# Interface replacements in a minibinder against a Bacillales minor capsid protein

The starting design was a 90-residue minibinder aimed at a minor capsid protein from Bacillales.

Target sequence: MSRLKPIPKKLLIHTVKYEEYLGSSRNGDIYADEITVNHVLIHPSFQVKRTIMGDDRQIKAVIFIDHKHSKPFAEMKPKSKVHFKGKDWIVNACAPIYAFSTTPHHYEVELI

Starting binder: QSLLAFYKPLKRPSESLERIVRLIRRNGATVVQAAVVEVDEDDEDDEDDEDGGGPVIFVAWTYKGRRYRLLAHEDDADEVIERYERFFNQ

A model of the two together, with the target as the first chain:
């Protein structure tokens, strides 16, 4: 019986497509089959930081994925692809955010 | 961009917020953001939530390399404090 709130569902208005990075091969990078992640919030960012590409880049957007309302609730792996409204991004990092549990309350995912 | 930006802050003092922030800091955590915010009732309802609208405490902190966030009704401050103690200060 918890009074701790999830991210309100009315903020989680976006749907993205996600292809998990599985590794590389002689014929290029390998990705899992595309899945749809429903009820997330994707929002632009203006932060510049050293990224997994080894140089400084603007974090172009952040995705919020909520434990209760987002479907599925899963982390996004670095180097994975995200597709939203005709644009493709690469996952830079996925930060778990906790409350009073050992499992995350939500994820904040950086896209470059 | 902070998740807090999507909530409407109430610019007034809150003893409950101050108590919670003081507890978190006293136990060695770094408070990143703290505010009392307005949260509207959600018409697409989550029937397991007892929440109506009303003032909500938003607190973000870091502790031992992890990032934490709390959303709770302002009138639940005692319960929040007990849960903090149970979870972090065993």
């Amino acid at each position: 019986m918890s009074r701790l709130k999830p991210i309100p569902k009315k903020l989680l208005i976006h749907t993205v497509k996600y292809e998990e990075y599985l590794g590389s091969s002689r014929n290029g990078d390998i990705y899992a089959d595309e899945i749809t992640v429903n009820h997330v919030l994707i929002h632009p960012s203006f932060q510049v930081k050293r990224t997994i590409m080894g140089d400084d880049r603007q974090i172009k957007a952040v995705i919020f994925i909520d434990h209760k309302h987002s479907k599925p609730f899963a982390e996004m792996k670095p180097k994975s692809k995200v597709h939203f409204k005709g644009k493709d991004w690469i996952v830079n990092a996925c930060a778990p955010i906790y409350a009073f549990s050992t499992t995350p309350h939500h994820y904040e995912v950086e896209l470059i | 961009q902070s998740l807090l930006a999507f909530y409407k802050p109430l610019k007034r003092p809150s003893e409950s917020l101050e108590r919670i922030v003081r507890l978190i800091r006293r136990n060695g955590a770094t408070v990143v953001q703290a505010a009392v915010v307005e949260v509207d009732e959600d018409d697409e309802d989550d029937e397991d939530d007892e929440d109506g609208g009303g003032p909500v405490i938003f607190v973000a902190w870091t502790y031992k390399g992890r990032r934490y966030r709390l959303l709770a009704h302002e009138d639940d401050a005692d319960e929040v404090i007990e849960r903090y103690e149970r979870f972090f200060n065993q």

Every structure and change in binding described here was predicted, and none was measured.

The binder's third strand lay along the target, with R67 and R69 making backbone hydrogen bonds to target Y98, and L71 doing the same to target K5. Binder W61, L70 and one face of the second helix (V80, R83, Y84, F87, F88) surrounded target F100. In the binder's N-terminal loop, L3 rested on target I7 and F64, and F6 on target L11, L41 and H43. A long acidic binder loop reached target K5, K10 and K68.

Each mutant was built from, and compared with, the best design so far, called the reference.

## R83Q

Following R83Q, the target was predicted to be bound far better than by the starting design. On the binder's second helix, arginine had hydrogen-bonded to target S2 and leaned on target F100. Glutamine kept the F100 contact and bonded to the backbone of target M1 instead, while binder Q1 left target H43. A neutral amide may suit the target's positively charged N-terminal stretch better than another cation. This mutant became the reference.

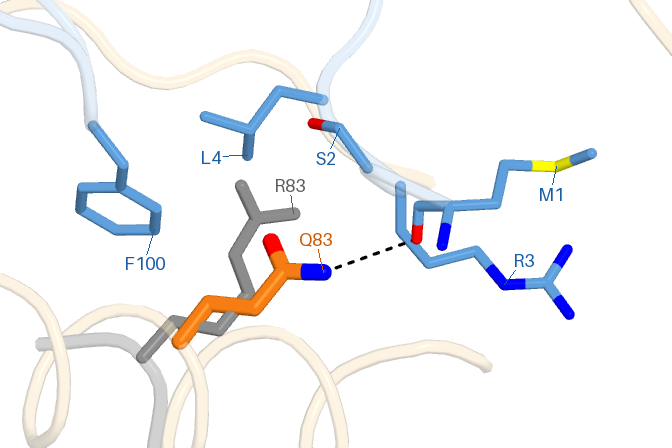
R83Q beside target M1, S2, R3, L4 and F100, with the old side chain gray, the new one orange and target residues blue. Here and below, any dashes link polar atoms that lie close in one sampled model; the text goes by what most predictions agree on, which may be fewer bonds.

## L3E+F6Q+L70F

For L3E+F6Q+L70F, the computed consequence was much worse binding. The binder could no longer be placed reliably. Binder L3 and F6 had covered a largely hydrophobic patch, which polar side chains would be expected to suit poorly, and L70 had sat against target L4 and F100. The blame could not be divided from this mutant alone.

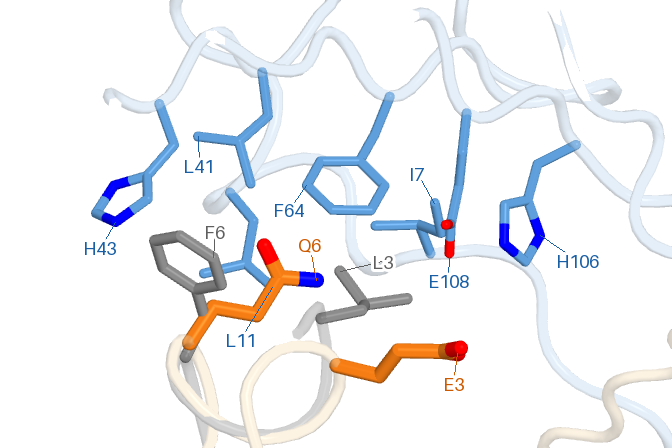
L3E+F6Q laid onto the earlier pose, near target I7, L11, L41, H43 and F64.

## D45E+D48L+L71F

Relative to the reference, D45E+D48L+L71F made the predicted interaction weaker. In the acidic loop, D45 had only grazed target K9, and neither E45 nor either residue at 48 held a lasting contact. Binder F71 kept leucine's backbone bond and packing with target K5. Such similar contacts left the loss unexplained.

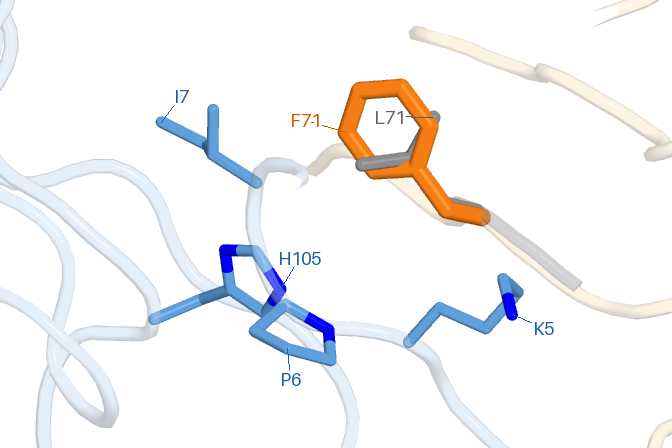
L71F with target K5, P6, I7 and H105.

## Y7P+R66Y+L70M

With Y7P+R66Y+L70M, the complex was expected to form much less readily, and no trustworthy pose emerged. Binder Y7 had lain against target P8 and L11, R66 against target Y98, and L70 against target L4 and F100. Proline may have distorted the N-terminal loop, but either strand replacement could also have contributed.

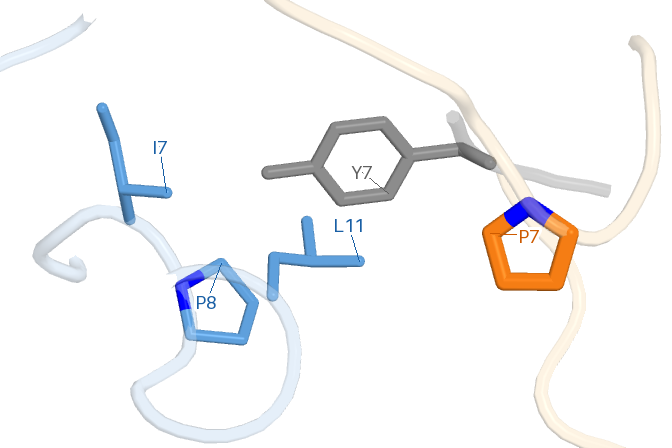
Y7P laid onto the earlier pose, near target I7, P8 and L11.

## L23F

After L23F, the target was predicted to be bound far worse than by the reference. Neither residue at this first-helix position made steady contact with the target, and binder V39 even gained one with target P8. The interface offered no explanation, though the larger ring might have disturbed the binder's own packing.

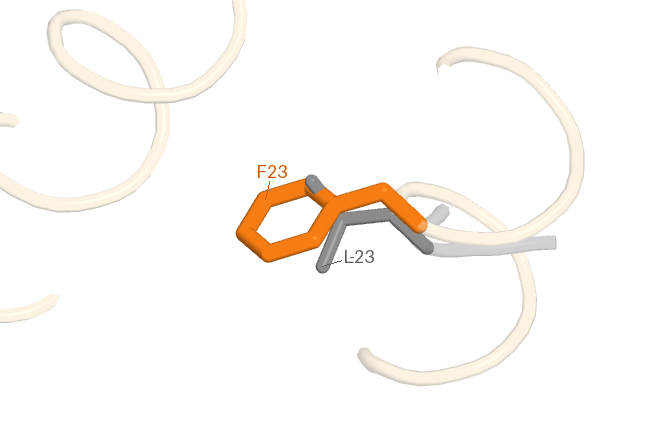
L23F, with no target residue close enough to be drawn.

## R67F

The modelled effect of R67F was a large loss of binding, with no dependable placement on the target. Besides its backbone bond to target Y98, this strand arginine had lain across target I97 and formed a salt bridge with target E108. Phenylalanine offers a hydrophobic surface but no charge, so the ion pair plausibly mattered.

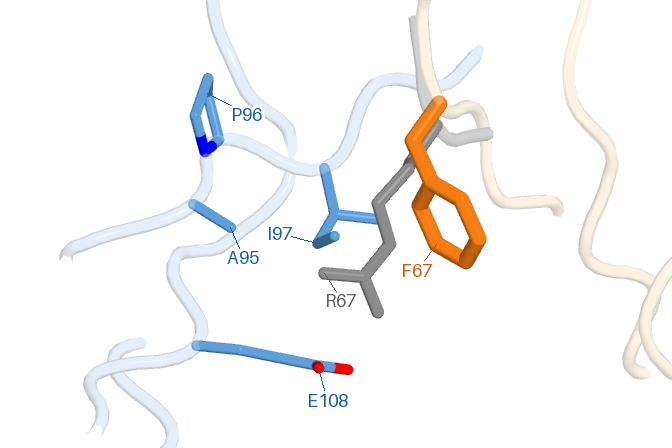
R67F laid onto the earlier pose, near target A95, P96, I97 and E108.

## L70F

Compared with the reference, L70F alone made the predicted interaction much weaker. Leucine had touched both target L4 and F100, whereas phenylalanine touched only L4. Binder F88 also lost target F100, and binder F87 lost target S101. The extra bulk probably disrupted the pocket around F100, which showed how a larger hydrophobic residue can cost contacts.

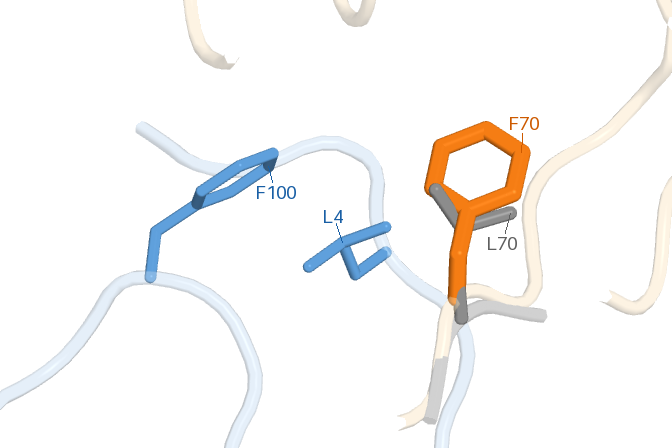
L70F with target L4 and F100.

## Y68V

Once the binder carried Y68V, the complex was expected to form far less readily, and its geometry became uncertain. Binder Y68 had packed against target Y98 from the middle of the pairing strand. Valine generally suits strands, so the likelier problem was a side chain too short to replace that packing.

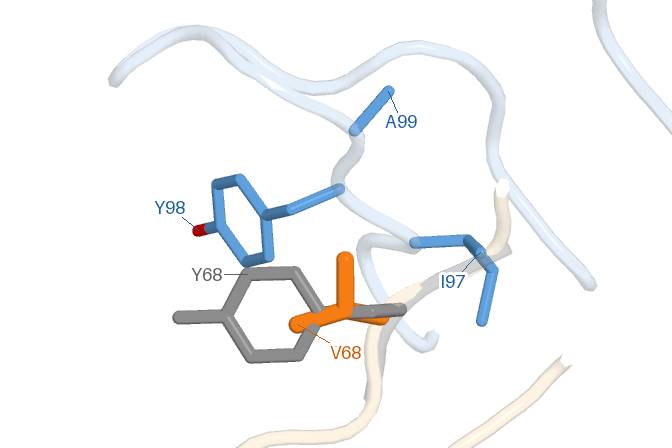
Y68V laid onto the earlier pose, near target I97, Y98 and A99.

## E50F+V56I+Y84H

Following E50F+V56I+Y84H, predicted binding was far worse than for the reference. Binder loop position 50 traded a salt bridge with target R3 for a glancing touch on target K5. On the second strand, I56 still met target K5, and on the second helix, H84 still met target F100. The lost ion pair or a more polar pocket wall could have been responsible, but neither was tested alone.

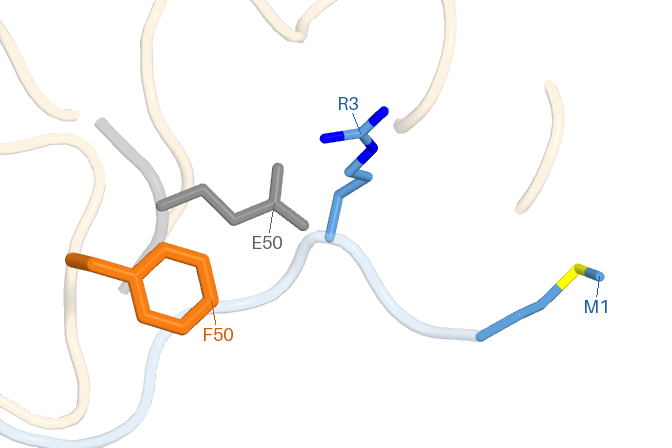
E50F with target M1 and R3.

## L3V

For L3V, the computed result was much poorer binding, without a reliable pose. Binder L3 had reached target I7 and F64. Valine is also hydrophobic, but it is shorter and branches closer to the backbone, which suggested that this site depended on reach and shape as well.

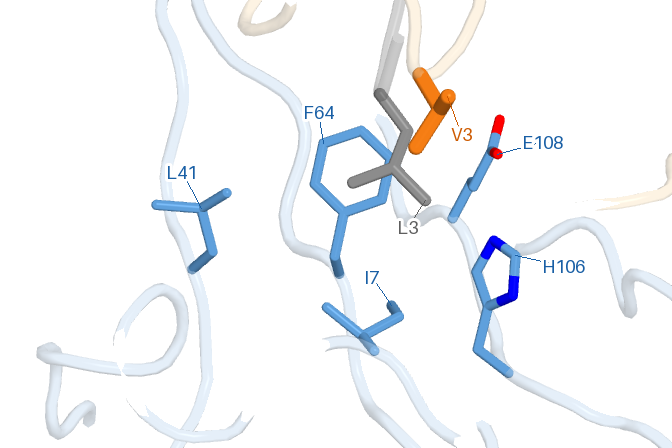
L3V with target I7, L41, F64, H106 and E108.

## D51R+R66K+L71T

Relative to the reference, D51R+R66K+L71T made the predicted interaction stronger. Binder T71 kept the backbone pairing with target K5 and exchanged leucine's packing for a side-chain hydrogen bond to the K5 backbone. Binder K66 lay on target Y98 as arginine had, while R69 slipped off target I97.

Binder D51 had no steady partner in the reference, and R51 ended up near the like charge of target R3, which is hardly an obvious benefit. The threonine bond may have helped, but its contribution was not isolated. All three replacements were carried forward alongside R83Q.

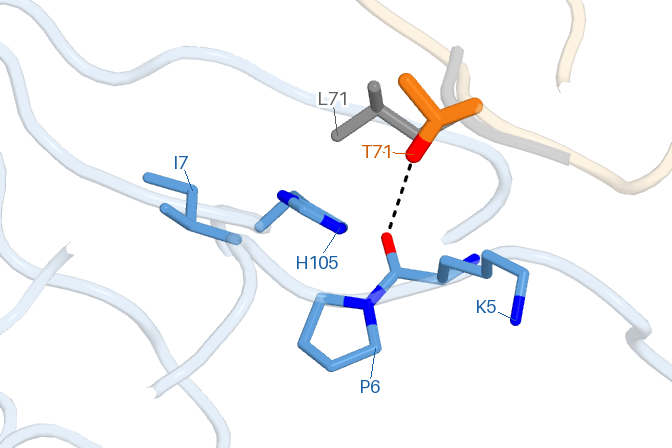
L71T with target K5, P6, I7 and H105.

## T71W+Q83D+F87Y

With T71W+Q83D+F87Y, the complex was expected to form much less readily. Binder W71 kept the backbone pairing and spread over target K5, H105 and H106, but lacked threonine's extra bond. Binder D83 touched target M1 in place of S2 and stayed on F100, while Y87 added a bond to the backbone of target S101. The acidic loop also rearranged its salt bridges. The new contacts did not account for the loss, though crowding at 71 or a carboxylate beside target F100 might have.

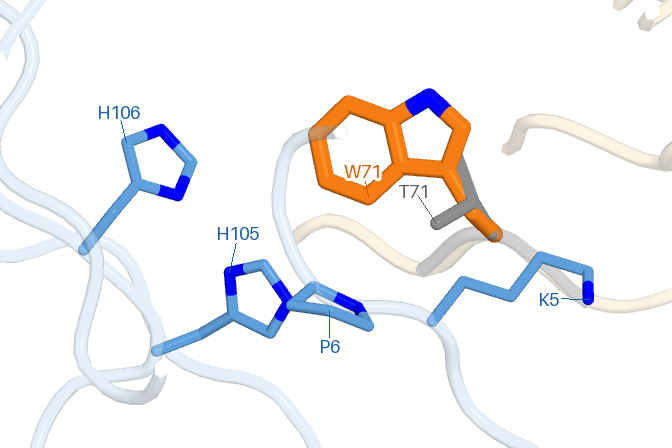
T71W with target K5, P6, H105 and H106.

## E44W+R69Q+D76Y

After E44W+R69Q+D76Y, the target was predicted to be bound about as well as by the reference, which stayed in place. In the binder's acidic loop, E44 had merely brushed target K9, whereas W44 covered target K5, P6 and P8 and bonded to the P6 backbone. Binder Q69 preserved the contacts with target Y98 and H106, and Y76 stayed against target R3. Binder V56 lost target K5, so gains and losses may have cancelled.

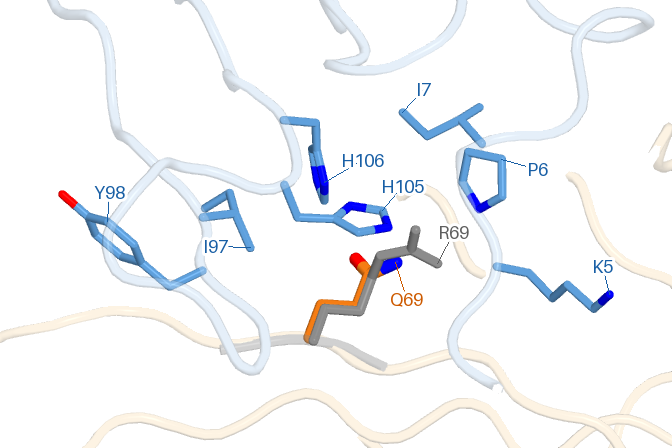
R69Q with target K5, I97, Y98, H105 and H106.

## F6L+V56K+Y68R

The modelled consequence of F6L+V56K+Y68R was worse binding. Binder L6 kept target L41 and found F64, but gave up L11 and H43. Binder K56 remained against target K5, now as a like charge. Binder R68 held target Y98 and bonded to the backbone of target A99. Elsewhere, binder T71 lost its side-chain bond and F88 left target F100. Reduced aromatic packing and charge repulsion were both plausible causes.

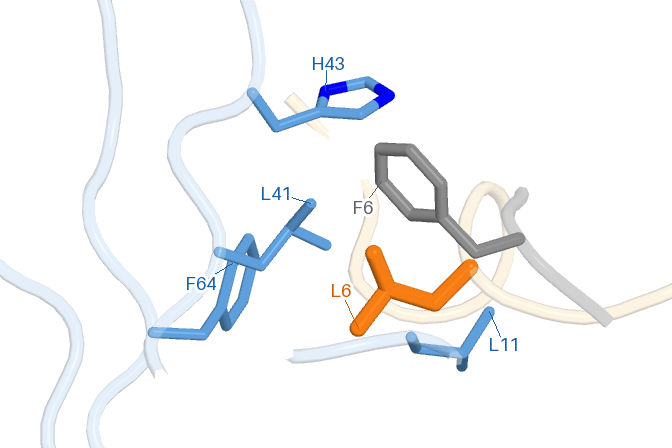
F6L with target L11, L41, H43 and F64.

## E50L+V56H+R69M

Against the reference, E50L+V56H+R69M strengthened the predicted interaction. Binder M69 kept arginine's backbone bond to target Y98 and its contact with H106, and also reached target I97 and H105. Binder H56 hydrogen-bonded to target K5 where valine had only packed. Binder L50 settled on target R3, whereas E50 had no steady partner in this reference.

Binder F6, D45 and G52 also gained contacts with target F64, K68 and K5, respectively. A flexible, uncharged methionine seemed well suited to a surface of isoleucine and histidines, but the credit belonged to the set, which became the reference.

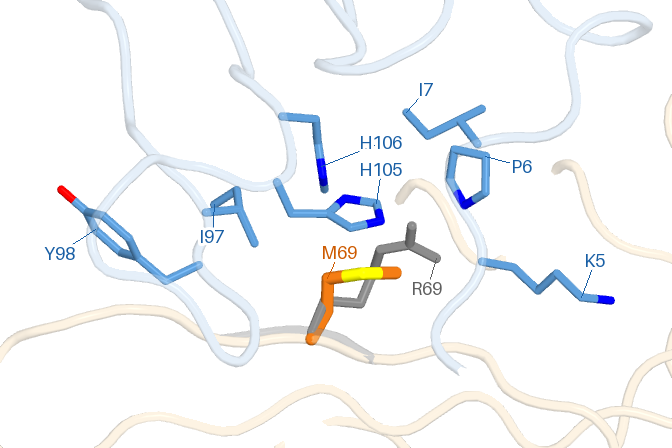
R69M with target K5, I97, Y98, H105 and H106.

## D42S+Y68P+D76E

Once the binder carried D42S+Y68P+D76E, the complex was expected to form far less readily, and no credible pose remained. Binder D42 had bonded to target H69 and the K9 backbone, D76 had touched target R3, and Y68 had rested on target Y98. Proline was the main suspect, since it removes the aromatic ring and fits poorly within a strand, although the loop replacements could not be cleared.

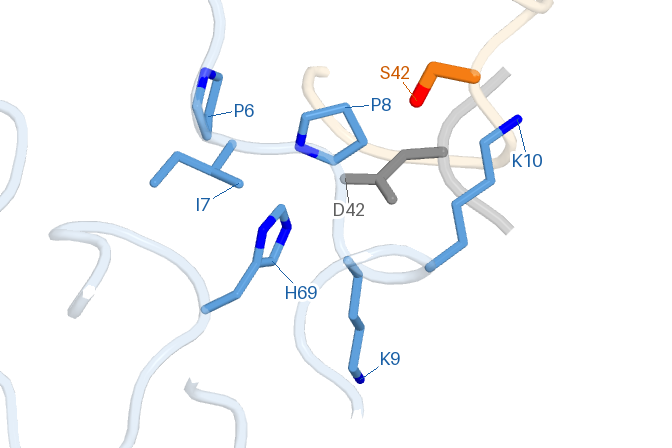
D42S laid onto the earlier pose, near target P8, K9, K10 and H69.

## E15R+K66R+T71L

Following E15R+K66R+T71L, predicted binding was about the same, and the reference was kept. Position 15, on the binder's first helix, had no steady target contact before or after, and R66 lay on target Y98 as lysine had. Binder L71 kept the backbone pairing with target K5 and swapped the side-chain bond for packing, while D45 lost its salt bridge to target K68. This argued against threonine's extra bond being essential.

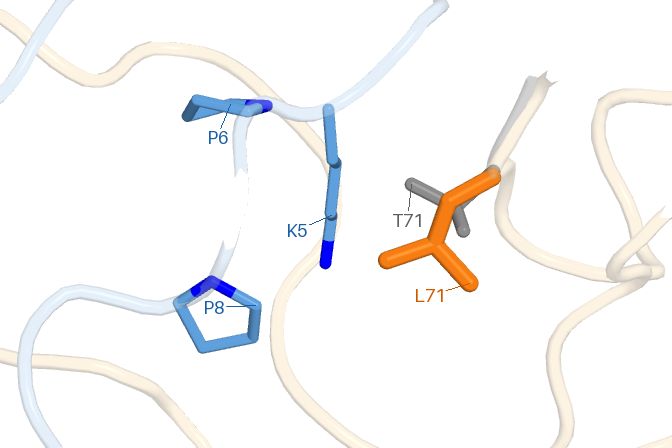
T71L with target K5, P6 and P8.

## The resulting design and what the target favored

The best design carried E50L+D51R+V56H+R66K+R69M+L71T+R83Q. It was predicted to bind far better than the start, with a confidently modelled interface.

Final binder: QSLLAFYKPLKRPSESLERIVRLIRRNGATVVQAAVVEVDEDDEDDEDDLRGGGPHIFVAWTYKGKRYMLTAHEDDADEVIEQYERFFNQ

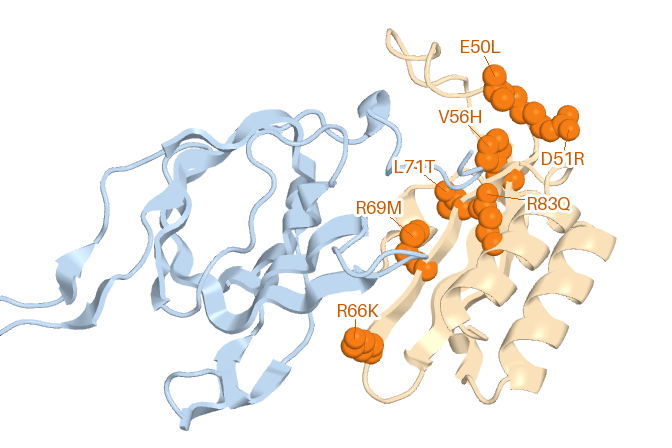
The whole final complex, with the target pale blue, the binder pale orange and side chains that differ from the start as orange spheres.

The predictions favored a binder strand paired with the backbone of target Y98 and K5. Along it, they preferred arginine at 67 for target I97 and E108, tyrosine at 68 for target Y98, and leucine at 70 for target L4 and F100. Lysine or arginine served at 66, and threonine or leucine at 71. Binder M69, H56 and L50 were favored as a group.

Around target F100, the preferred design kept the aromatic pocket of binder W61, Y84, F87 and F88, with neutral glutamine at 83, the only gain traced to a single replacement. On the patch formed by target I7, L11, L41 and F64, it kept leucine at binder position 3 and, on less direct evidence, phenylalanine at 6.

The predictions most clearly disfavored shortening binder L3 or Y68 to valine and putting phenylalanine at 23, 67 or 70. Large aromatics at 71, prolines at 7 or 68, polar residues at 3 and 6, aspartate at 83 and histidine at 84 also fared poorly, though only in combination with other replacements.